Reading a Nanobody Interface on a HicB-Family Antitoxin, One Mutation at a Time

How does a small protein hold on to a surface where acids and bases sit side by side? That is the problem posed by our target, the type II toxin-antitoxin system HicB family antitoxin from Longimicrobium sp., shown here as a sequence that may be only one domain of it. Its site mixes acidic residues (Glu11, Asp13, Asp16, Glu33, Glu61) with basic ones (Arg22, Arg27, Lys58, Arg60), and between them lies a modest greasy patch that includes Ile29, Val30, Val50 and Tyr51. A charge that suits one spot may be repelled a short distance away.

The binder is a nanobody, which meets its target mainly through three loops. Every structure and every outcome below is computed, not measured, and any of them may be mistaken.

The target reads: MIYRDYTASYEFDADDGVLHGRVEGIRDIVTFEAERVEDLEREFQISVDVYLEHCARKGREPNRPGEQRKRAAS
The starting nanobody reads: QVQLVESGGGLVQAGGSLRLSCAASGRSLSTYNMGWFRQAPGKEREFVAVVEGFGGGTDYAHSVKGRFTISRDNAKNTVYLQMNSLKPEDTAVYYCAVARIWIRSGDADYWGQGTQVTVSS

Backbone model:
Amino acid sequence: MIYRDYTASYEFDADDGVLHGRVEGIRDIVTFEAERVEDLEREFQISVDVYLEHCARKGREPNRPGEQRKRAAS
Amino acid sequence: QVQLVESGGGLVQAGGSLRLSCAASGRSLSTYNMGWFRQAPGKEREFVAVVEGFGGGTDYAHSVKGRFTISRDNAKNTVYLQMNSLKPEDTAVYYCAVARIWIRSGDADYWGQGTQVTVSS
């Protein structure tokens, strides 16, 4: 899954009976869950949108895959 | 929906230890990241520690690494912060926080009321 340059992975949690998703490649923690595989993309997109809105509201630059290396090199 | 009940704050001498607890209730917490922020007088709220709901990974602010340990008890829906080798600069109101989206810069979905930790010299 790809959305606004973010990617995610997911796995099934047998204890809770849900799919757990995580946005990959960033230091912040952005997670989501879905009851069905067909809902994963929607929940992923919502979680990314909420993350970006939150960062903008706080005046903080969001983490993006690969961008942290460029800043560390400055 | 989610209710957070904090305990364990107080006054301690420098070099001492405290253990903060935060019991969460209301919903399944398996997907939630849980952790702590703190705010000292005149400063912005800052990240302290987090334990992930997915995979159980932990992370810490640089200023507390090696001294603080976060842990989670799924059976009790509780997160703990073991604070060792406390310093006067650790003095702050400590906030329990729970979020599906955890942002290190100082925000989360649900917040506890805060508990005062005072470290005297």

Residues are numbered sequentially along each chain, not by an antibody scheme. The template is the best design so far, and each mutant is compared with it. At the outset, the model cannot place the template on the target with any confidence, so its contacts are unknown.

1. What happens if Ser28Ala, in the binder's first loop, is paired with Arg100Tyr, in its third? The mutant ranks level with the template, which stays as it is. The first mutation removes a hydroxyl; the second trades a positive charge for an aromatic ring. Neither the old nor the new residues can be placed reliably against the target, so the contacts cannot say whether the changes are harmless or cancel out.

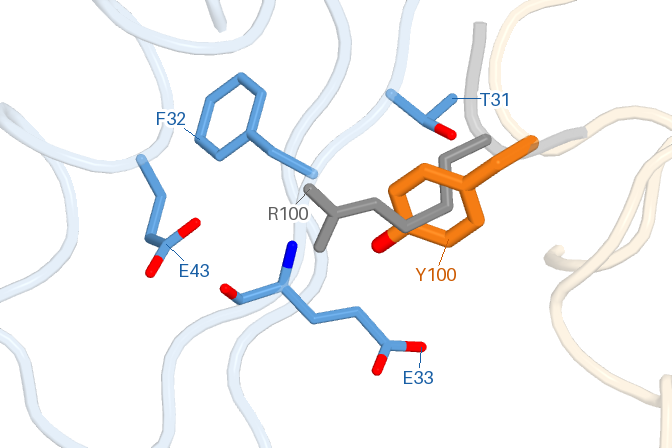
Arg100Tyr in close-up, with the old side chain in gray, the new one in orange and target residues Thr31, Phe32, Glu33 and Glu43 in blue. Only one of the repeated predictions is pictured each time, with dashes for its possible hydrogen bonds; only those that persist from model to model count as bonds in the text.

2. Could charge serve better at two uncharged positions, with Asn33Glu in the first loop and Trp102Lys in the third? This mutant ranks worse, and the template is kept. One mutation adds a negative charge, while the other swaps a large aromatic side chain for a positive one. With no dependable placement before or after, the contacts don't reveal which change does the harm.

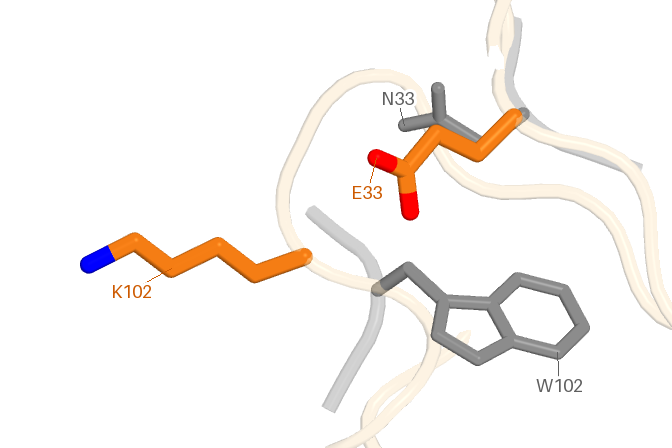
Trp102Lys and Asn33Glu, with the old binder laid onto the new pose; no target residue is close enough to be drawn.

3. Now take three mutations at once: Thr31Val in the first loop, with Arg100Phe and Ser105Asn in the third. Does the greasier mixture help? It scores below the template, which remains unchanged. Valine gives up threonine's hydroxyl, phenylalanine gives up arginine's charge, and asparagine is a bulkier polar group than serine. The poses are too uncertain to assign blame.

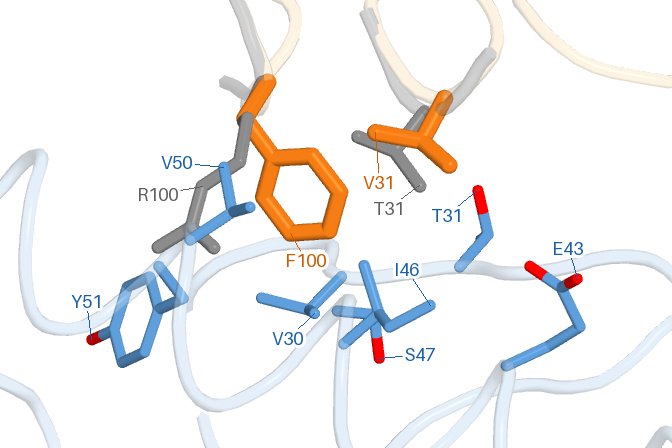
Arg100Phe and Thr31Val, with the old binder laid onto the new pose, near target residues Val30, Thr31, Glu43, Ile46, Ser47, Val50 and Tyr51.

4. Asn33Trp puts a big aromatic in the first loop, while Ser105Thr and Asp107Arg alter the third, the latter reversing a charge. Where does that leave the mutant? It is predicted to weaken binding, so the template carries on. Size changes at one position and charge at another, but the contacts of all three residues are unresolved, and the loss belongs to the combination.

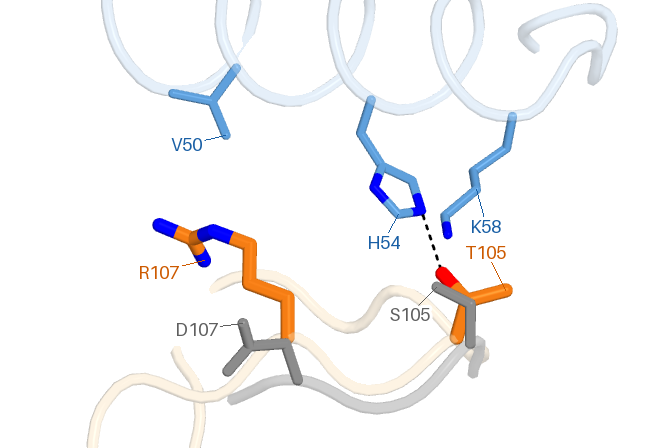
Asp107Arg and Ser105Thr, with the old binder laid onto the new pose, near target residues Val50, His54 and Lys58.

5. Would two new positive charges, Ser30Arg in the first loop and Ser105Arg in the third, find acidic partners on the target? The predictions see no real difference from the template, which is retained. Arginine is far larger than serine and carries a charge, yet no trustworthy contact appears for either one, so the even result goes unexplained.

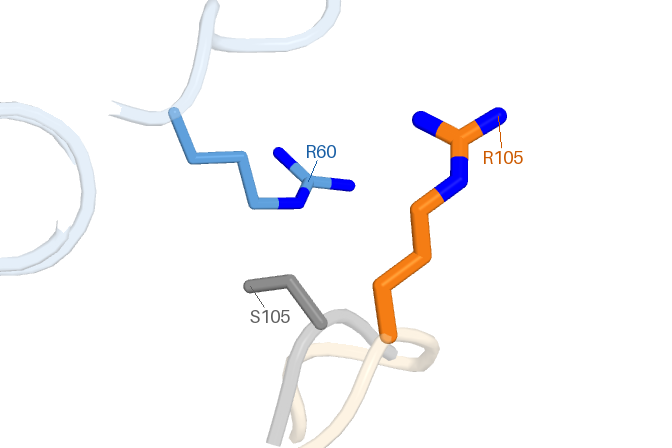
Ser105Arg in close-up, beside target residue Arg60.

6. Consider a single mutation in the third loop: Trp102Asn. Can a small polar side chain stand in for a large aromatic one? The mutant ranks worse, and the template keeps its tryptophan. Because nothing else changes, the loss belongs to this position. The contacts are unresolved, but one possible reason is that asparagine offers neither the bulk nor the aromatic surface of tryptophan.

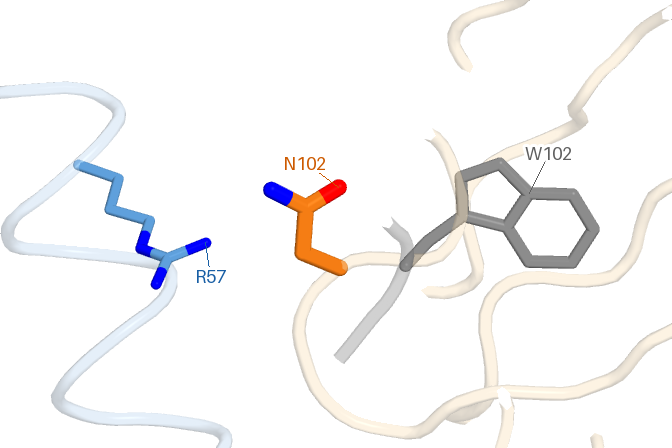
Trp102Asn, with the old binder laid onto the new pose, near target residue Arg57.

7. Suppose the aromatic character at 102 is kept through Trp102Phe, while Ile103Gly strips away the neighboring side chain and Gly57Ser adds a hydroxyl in the second loop. Is that a better balance? The mutant is expected to reduce affinity, and the template survives again. No reliable contacts are available on either side of the comparison, so this result cannot be pinned on phenylalanine, on glycine or on serine.

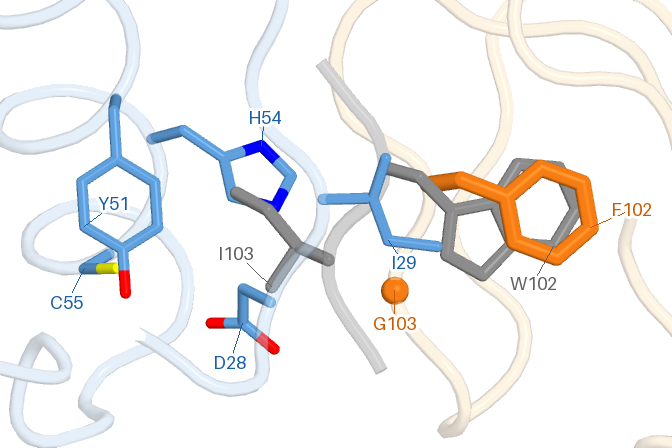
Ile103Gly and Trp102Phe in close-up, near target residues Asp28, Ile29, Tyr51, His54 and Cys55.

8. What if Trp102Phe comes instead with Arg100Lys, which keeps the positive charge at 100 on a different side chain? This mutant ranks better and becomes the new template, carrying both mutations forward. It also has a clear predicted pose. Binder Lys100 hydrogen-bonds through its backbone to target Thr31, while its side chain lies against target Glu33 and forms a salt bridge with it. Binder Phe102 pairs backbone to backbone with target Ile29. The lysine's charge plausibly suits the acidic glutamate, but arginine is positive too, so charge alone cannot account for the gain, and the two mutations are not separated.

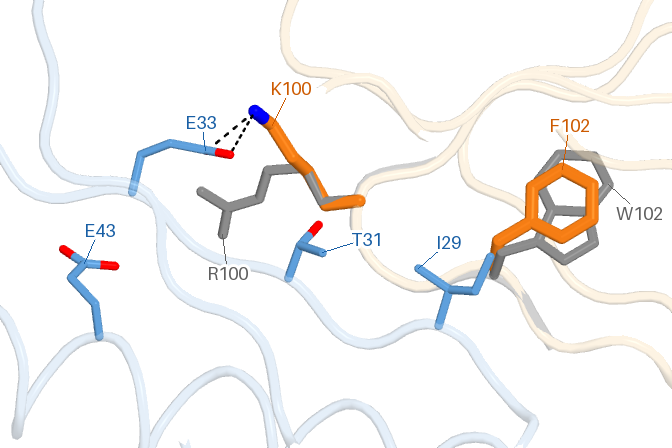
Arg100Lys and Trp102Phe in close-up, near target residues Ile29, Thr31, Glu33 and Glu43.

9. Three small-residue swaps follow in the third loop: Ala99Gly, Ile103Gly and Gly106Ala. Does trimming here cost too much contact? The mutant scores above the template and replaces it, so all three mutations are kept. Residue 99 has no steady contact either way. Ile103 had rested against target Tyr51 and His54; Gly103 only grazes Asp28 and Lys58. Ala106 now meets Tyr51, where Gly106 had merely brushed Lys58. Nearby, binder Ser105 leaves target Arg60 and hydrogen-bonds to Asp28 through both backbone and side chain, while binder Glu44 gains a salt bridge with Arg60. Binder Ile101 gives up its contact with target Ser47. Perhaps the smaller residue at 103 makes room for this rearrangement, though the trial does not isolate it.

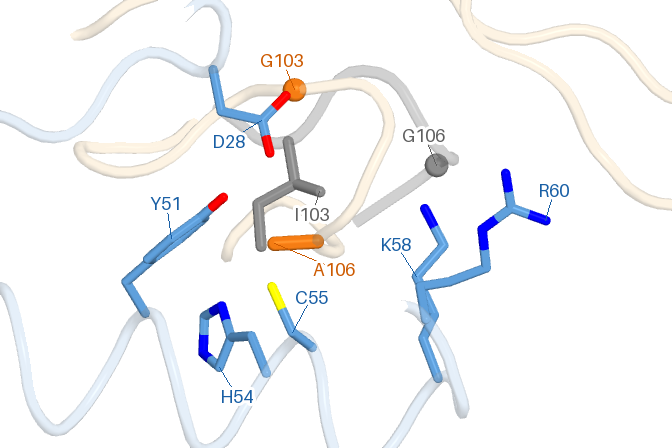
Ile103Gly and Gly106Ala in close-up, near target residues Asp28, Tyr51, His54, Cys55, Lys58 and Arg60.

10. Can tyrosine replace two quite different residues, through Phe54Tyr in the second loop and Lys100Tyr in the third? The mutant ranks far worse, and the template stands. In the template, binder Phe54 lies against target Glu11, Asp13 and His20, while Lys100 holds Thr31 through its backbone and Glu33 through its charge. The mutant has no dependable pose. Tyrosine cannot supply lysine's positive charge, a likely part of the problem, but the two mutations arrive together.

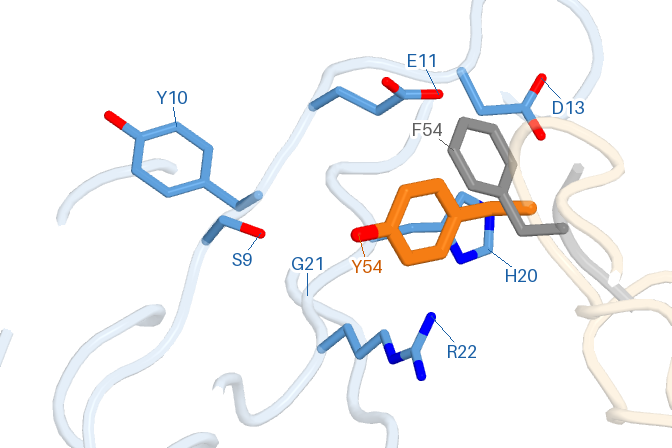
Phe54Tyr in close-up, near target residues Ser9, Tyr10, Glu11, Asp13, His20, Gly21 and Arg22.

11. How much rests on the side chain at 100 alone? Lys100Ser puts that to the test with nothing else altered. It is predicted to weaken binding by a large margin, and the template keeps its lysine. Before the change, that lysine forms the salt bridge with target Glu33 and hydrogen-bonds to Thr31 through its backbone; afterward, no confident placement remains. Serine is short and uncharged, so the lost attraction to Glu33 is a reasonable explanation.

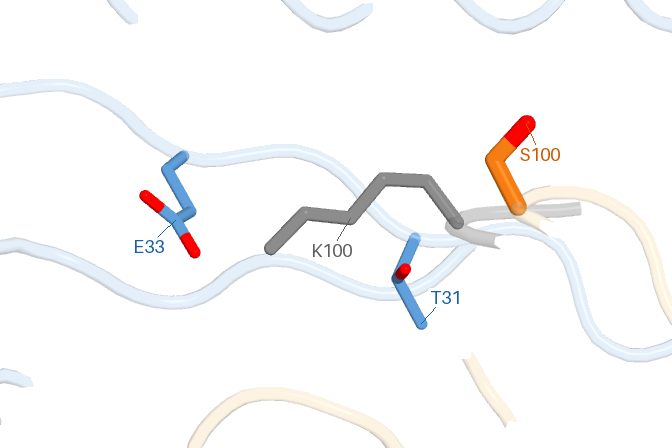
Lys100Ser in close-up, near target residues Thr31 and Glu33.

12. Next, Asn33Tyr, Glu52Gln and Asp107Leu touch all three binder loops in a single mutant. Can the interface absorb it? It falls far below the template, which is unchanged. The template's Asn33 hydrogen-bonds to target Thr31. Its Glu52 forms a salt bridge with target Arg22 and rests on Ile29, and its Asp107 forms one with Lys58, alongside a backbone hydrogen bond to His54. None of these contacts can be confirmed in the mutant. Losing two negative charges that face basic residues probably hurts, but the separate contributions stay unknown.

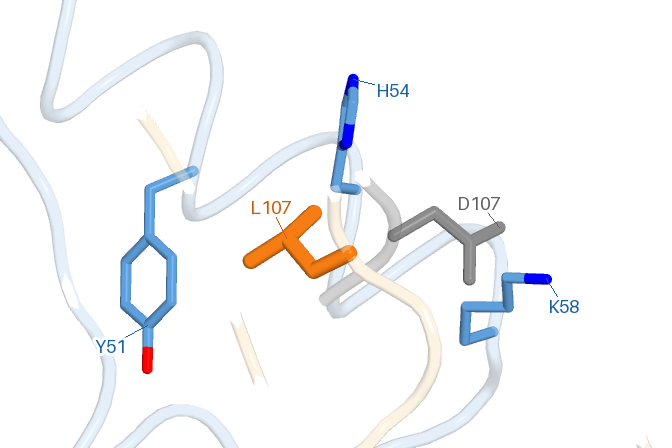
Asp107Leu in close-up, near target residues Tyr51, His54 and Lys58.

13. Binder Arg104 sits close to target Arg27, like charge near like. Does Arg104Leu bring relief when joined by Gly103Pro and Ala106Gly? The mutant comes out about even, and the template is retained. Leu104 still lies against Arg27 and keeps the backbone hydrogen bond to target Asp28. Pro103 makes slight contact with Asp28, Ile29 and His54, while Gly106 loses Ala106's contact with Tyr51. Elsewhere, binder Tyr60 gains a backbone hydrogen bond to Arg27, Ile101 touches Ser47, and Ser105 leans on Arg60 but loses its hydrogen bonds to Asp28 and to the backbone of Glu61. Gains and losses may simply offset each other.

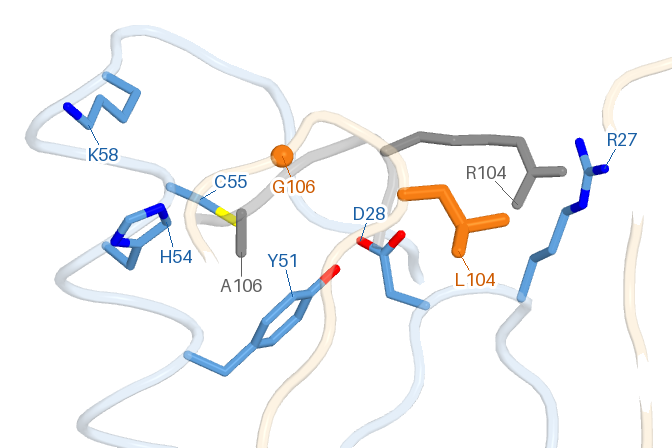
Arg104Leu and Ala106Gly in close-up, near target residues Arg27, Asp28, Tyr51, His54, Cys55 and Lys58.

14. Here the third loop takes Ile101Val, Arg104His and Ser105Gly together. Are these modest trims tolerated? The mutant ranks worse, leaving the template in place. Val101 keeps contact with target Val30 and Tyr51 but loses Val50. His104 retains the backbone hydrogen bond to Asp28 without the packing on Arg27. Ser105 had bonded to Asp28, Asn63 and the backbone of Glu61; Gly105 only skims Lys58. Binder Asp107 does gain contact with His54. Glycine has no side chain to make serine's polar contacts, which may explain part of the loss.

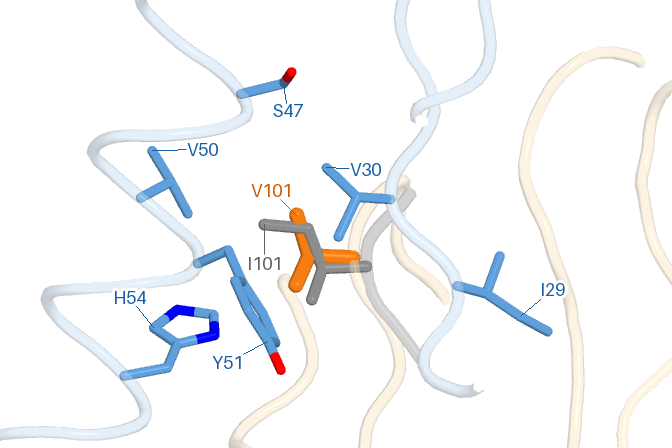
Ile101Val in close-up, near target residues Ile29, Val30, Ser47, Val50, Tyr51 and His54.

15. Thr31Ser, Phe102Tyr and Asp107Asn all look conservative on paper. Do they behave that way together? The mutant is expected to reduce affinity greatly, so the template goes on unaltered. There, binder Thr31 rests against target Asp16, Phe102 pairs with Ile29 through its backbone, and Asp107 has its salt bridge with Lys58. The mutant gives no reliable view of any of them. Asparagine resembles aspartate in size but lacks its charge, so a weaker hold on Lys58 is one plausible cause among three changes.

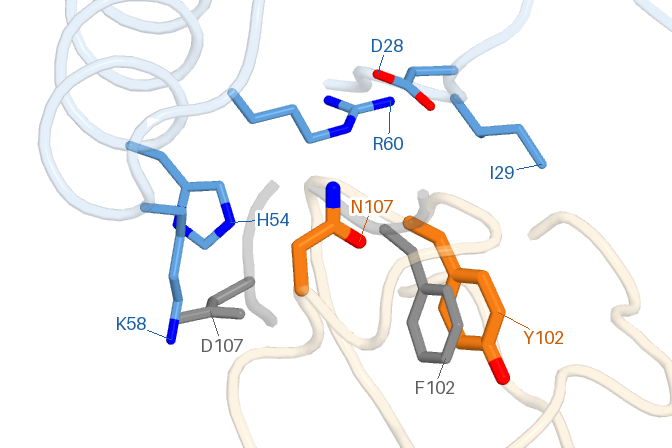
Asp107Asn and Phe102Tyr in close-up, near target residues Asp28, Ile29, His54, Lys58 and Arg60.

16. Is any greasy side chain good enough at 54 in the second loop, or does the ring matter? Phe54Leu asks this on its own. The answer is a steep drop: the mutant ranks far worse, and phenylalanine stays in the template. Leu54 still touches target Glu11 and His20 but no longer reaches Asp13. Since leucine is also hydrophobic, the smaller, non-aromatic shape is the likelier reason.

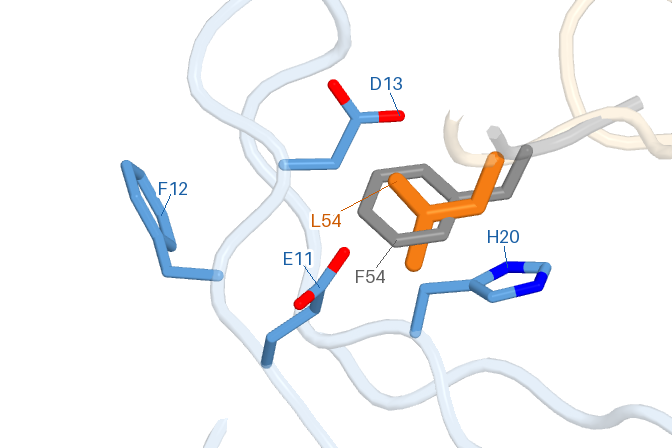
Phe54Leu in close-up, near target residues Glu11, Phe12, Asp13 and His20.

17. What if polar and charged groups give way through Ser30Gly in the first loop, with Lys100Val and Ser105Leu in the third? The mutant scores far below the template, which holds its place. In the template, binder Ser30 hydrogen-bonds to target Asp16, Lys100 pairs with Glu33, and Ser105 bonds to Asp28, Asn63 and the backbone of Glu61. The mutant cannot be placed confidently. Its replacements lack the polar or charged groups for those side-chain contacts, a probable reason for the fall, though the three effects remain entangled.

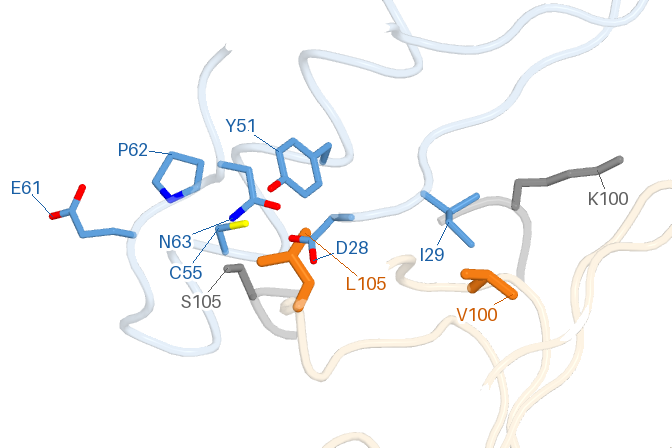
Ser105Leu and Lys100Val, with the mutant laid onto the earlier design's pose, near target residues Asp28, Ile29, Tyr51, Cys55, Glu61, Pro62 and Asn63.

18. Finally, Ala108Pro changes one residue near the end of the third loop, where the template makes no steady contact with the target. Can a mutation there matter? It is predicted to strengthen binding by a large margin, and it joins the template. Pro108 makes no steady contact either, so direct contacts don't explain the gain. Proline is more rigid than alanine and may help hold the loop in a favorable shape, but that is only an inference.

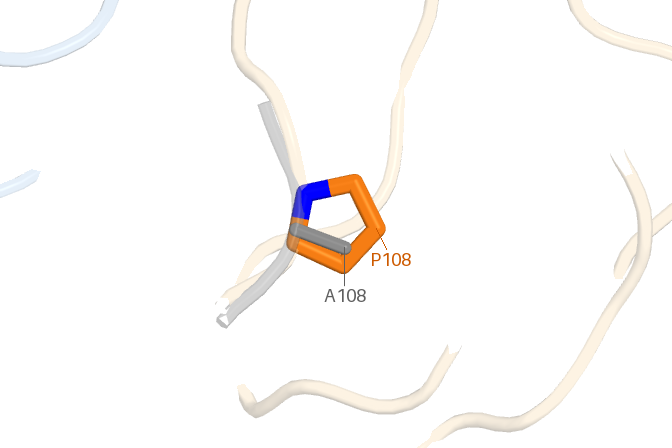
Ala108Pro in close-up; no target residue is close enough to be drawn.

This last mutant is the best design overall. It ranks far above the starting nanobody, has a confident predicted interface, and carries Ala99Gly, Arg100Lys, Trp102Phe, Ile103Gly, Gly106Ala and Ala108Pro.

The final design reads: QVQLVESGGGLVQAGGSLRLSCAASGRSLSTYNMGWFRQAPGKEREFVAVVEGFGGGTDYAHSVKGRFTISRDNAKNTVYLQMNSLKPEDTAVYYCAVGKIFGRSADPDYWGQGTQVTVSS

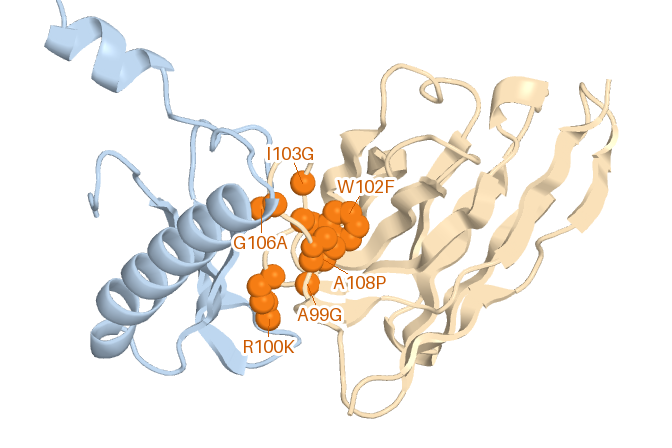
The whole final complex, with the target in pale blue, the binder in pale orange and the side chains that differ from the start shown as orange spheres.

So what does this target want from a binder? The predictions favor matching each charge to its local partner. At binder position 100, they favor lysine facing target Glu33: serine alone is very costly, and tyrosine and valine fare just as badly in combinations. Whether lysine beats arginine there by itself is untested. Negative side chains suit positions 52 and 107, opposite target Arg22 and Lys58, and neutral replacements are best avoided, although those losses always come in company. Binder Asp59 and Glu44 add salt bridges with Arg27 and Arg60 in the final model, but neither is tested by mutation.

Position 54 calls for phenylalanine, set against target Glu11, Asp13 and His20. Leucine alone is a poor substitute, and tyrosine fails alongside a change at 100. At 101, isoleucine fits the greasy patch of Val30, Val50 and Tyr51; valine is less promising, though tested only with other changes. At 102, asparagine is worse than the original tryptophan, while phenylalanine succeeds beside Lys100 but not in an earlier combination. Its recorded contact runs through the backbone, so the side-chain preference remains unexplained.

Small polar serine looks well suited to 105, near target Asp28 and Glu61. Glycine and leucine appear in losing combinations, whereas arginine ranks level in one made before the pose was clear. Asn33 and Ser30 also offer polar contacts, to Thr31 and Asp16, but their importance is not isolated. Small residues work at 103 and 106 in the best design, and position 104 remains open: leucine breaks even in company, while histidine sits in a losing set.

The last lesson lies away from the contacts. Proline at 108 brings a large predicted gain without touching the target, so a loop's own shape deserves attention along with the side chains that reach across.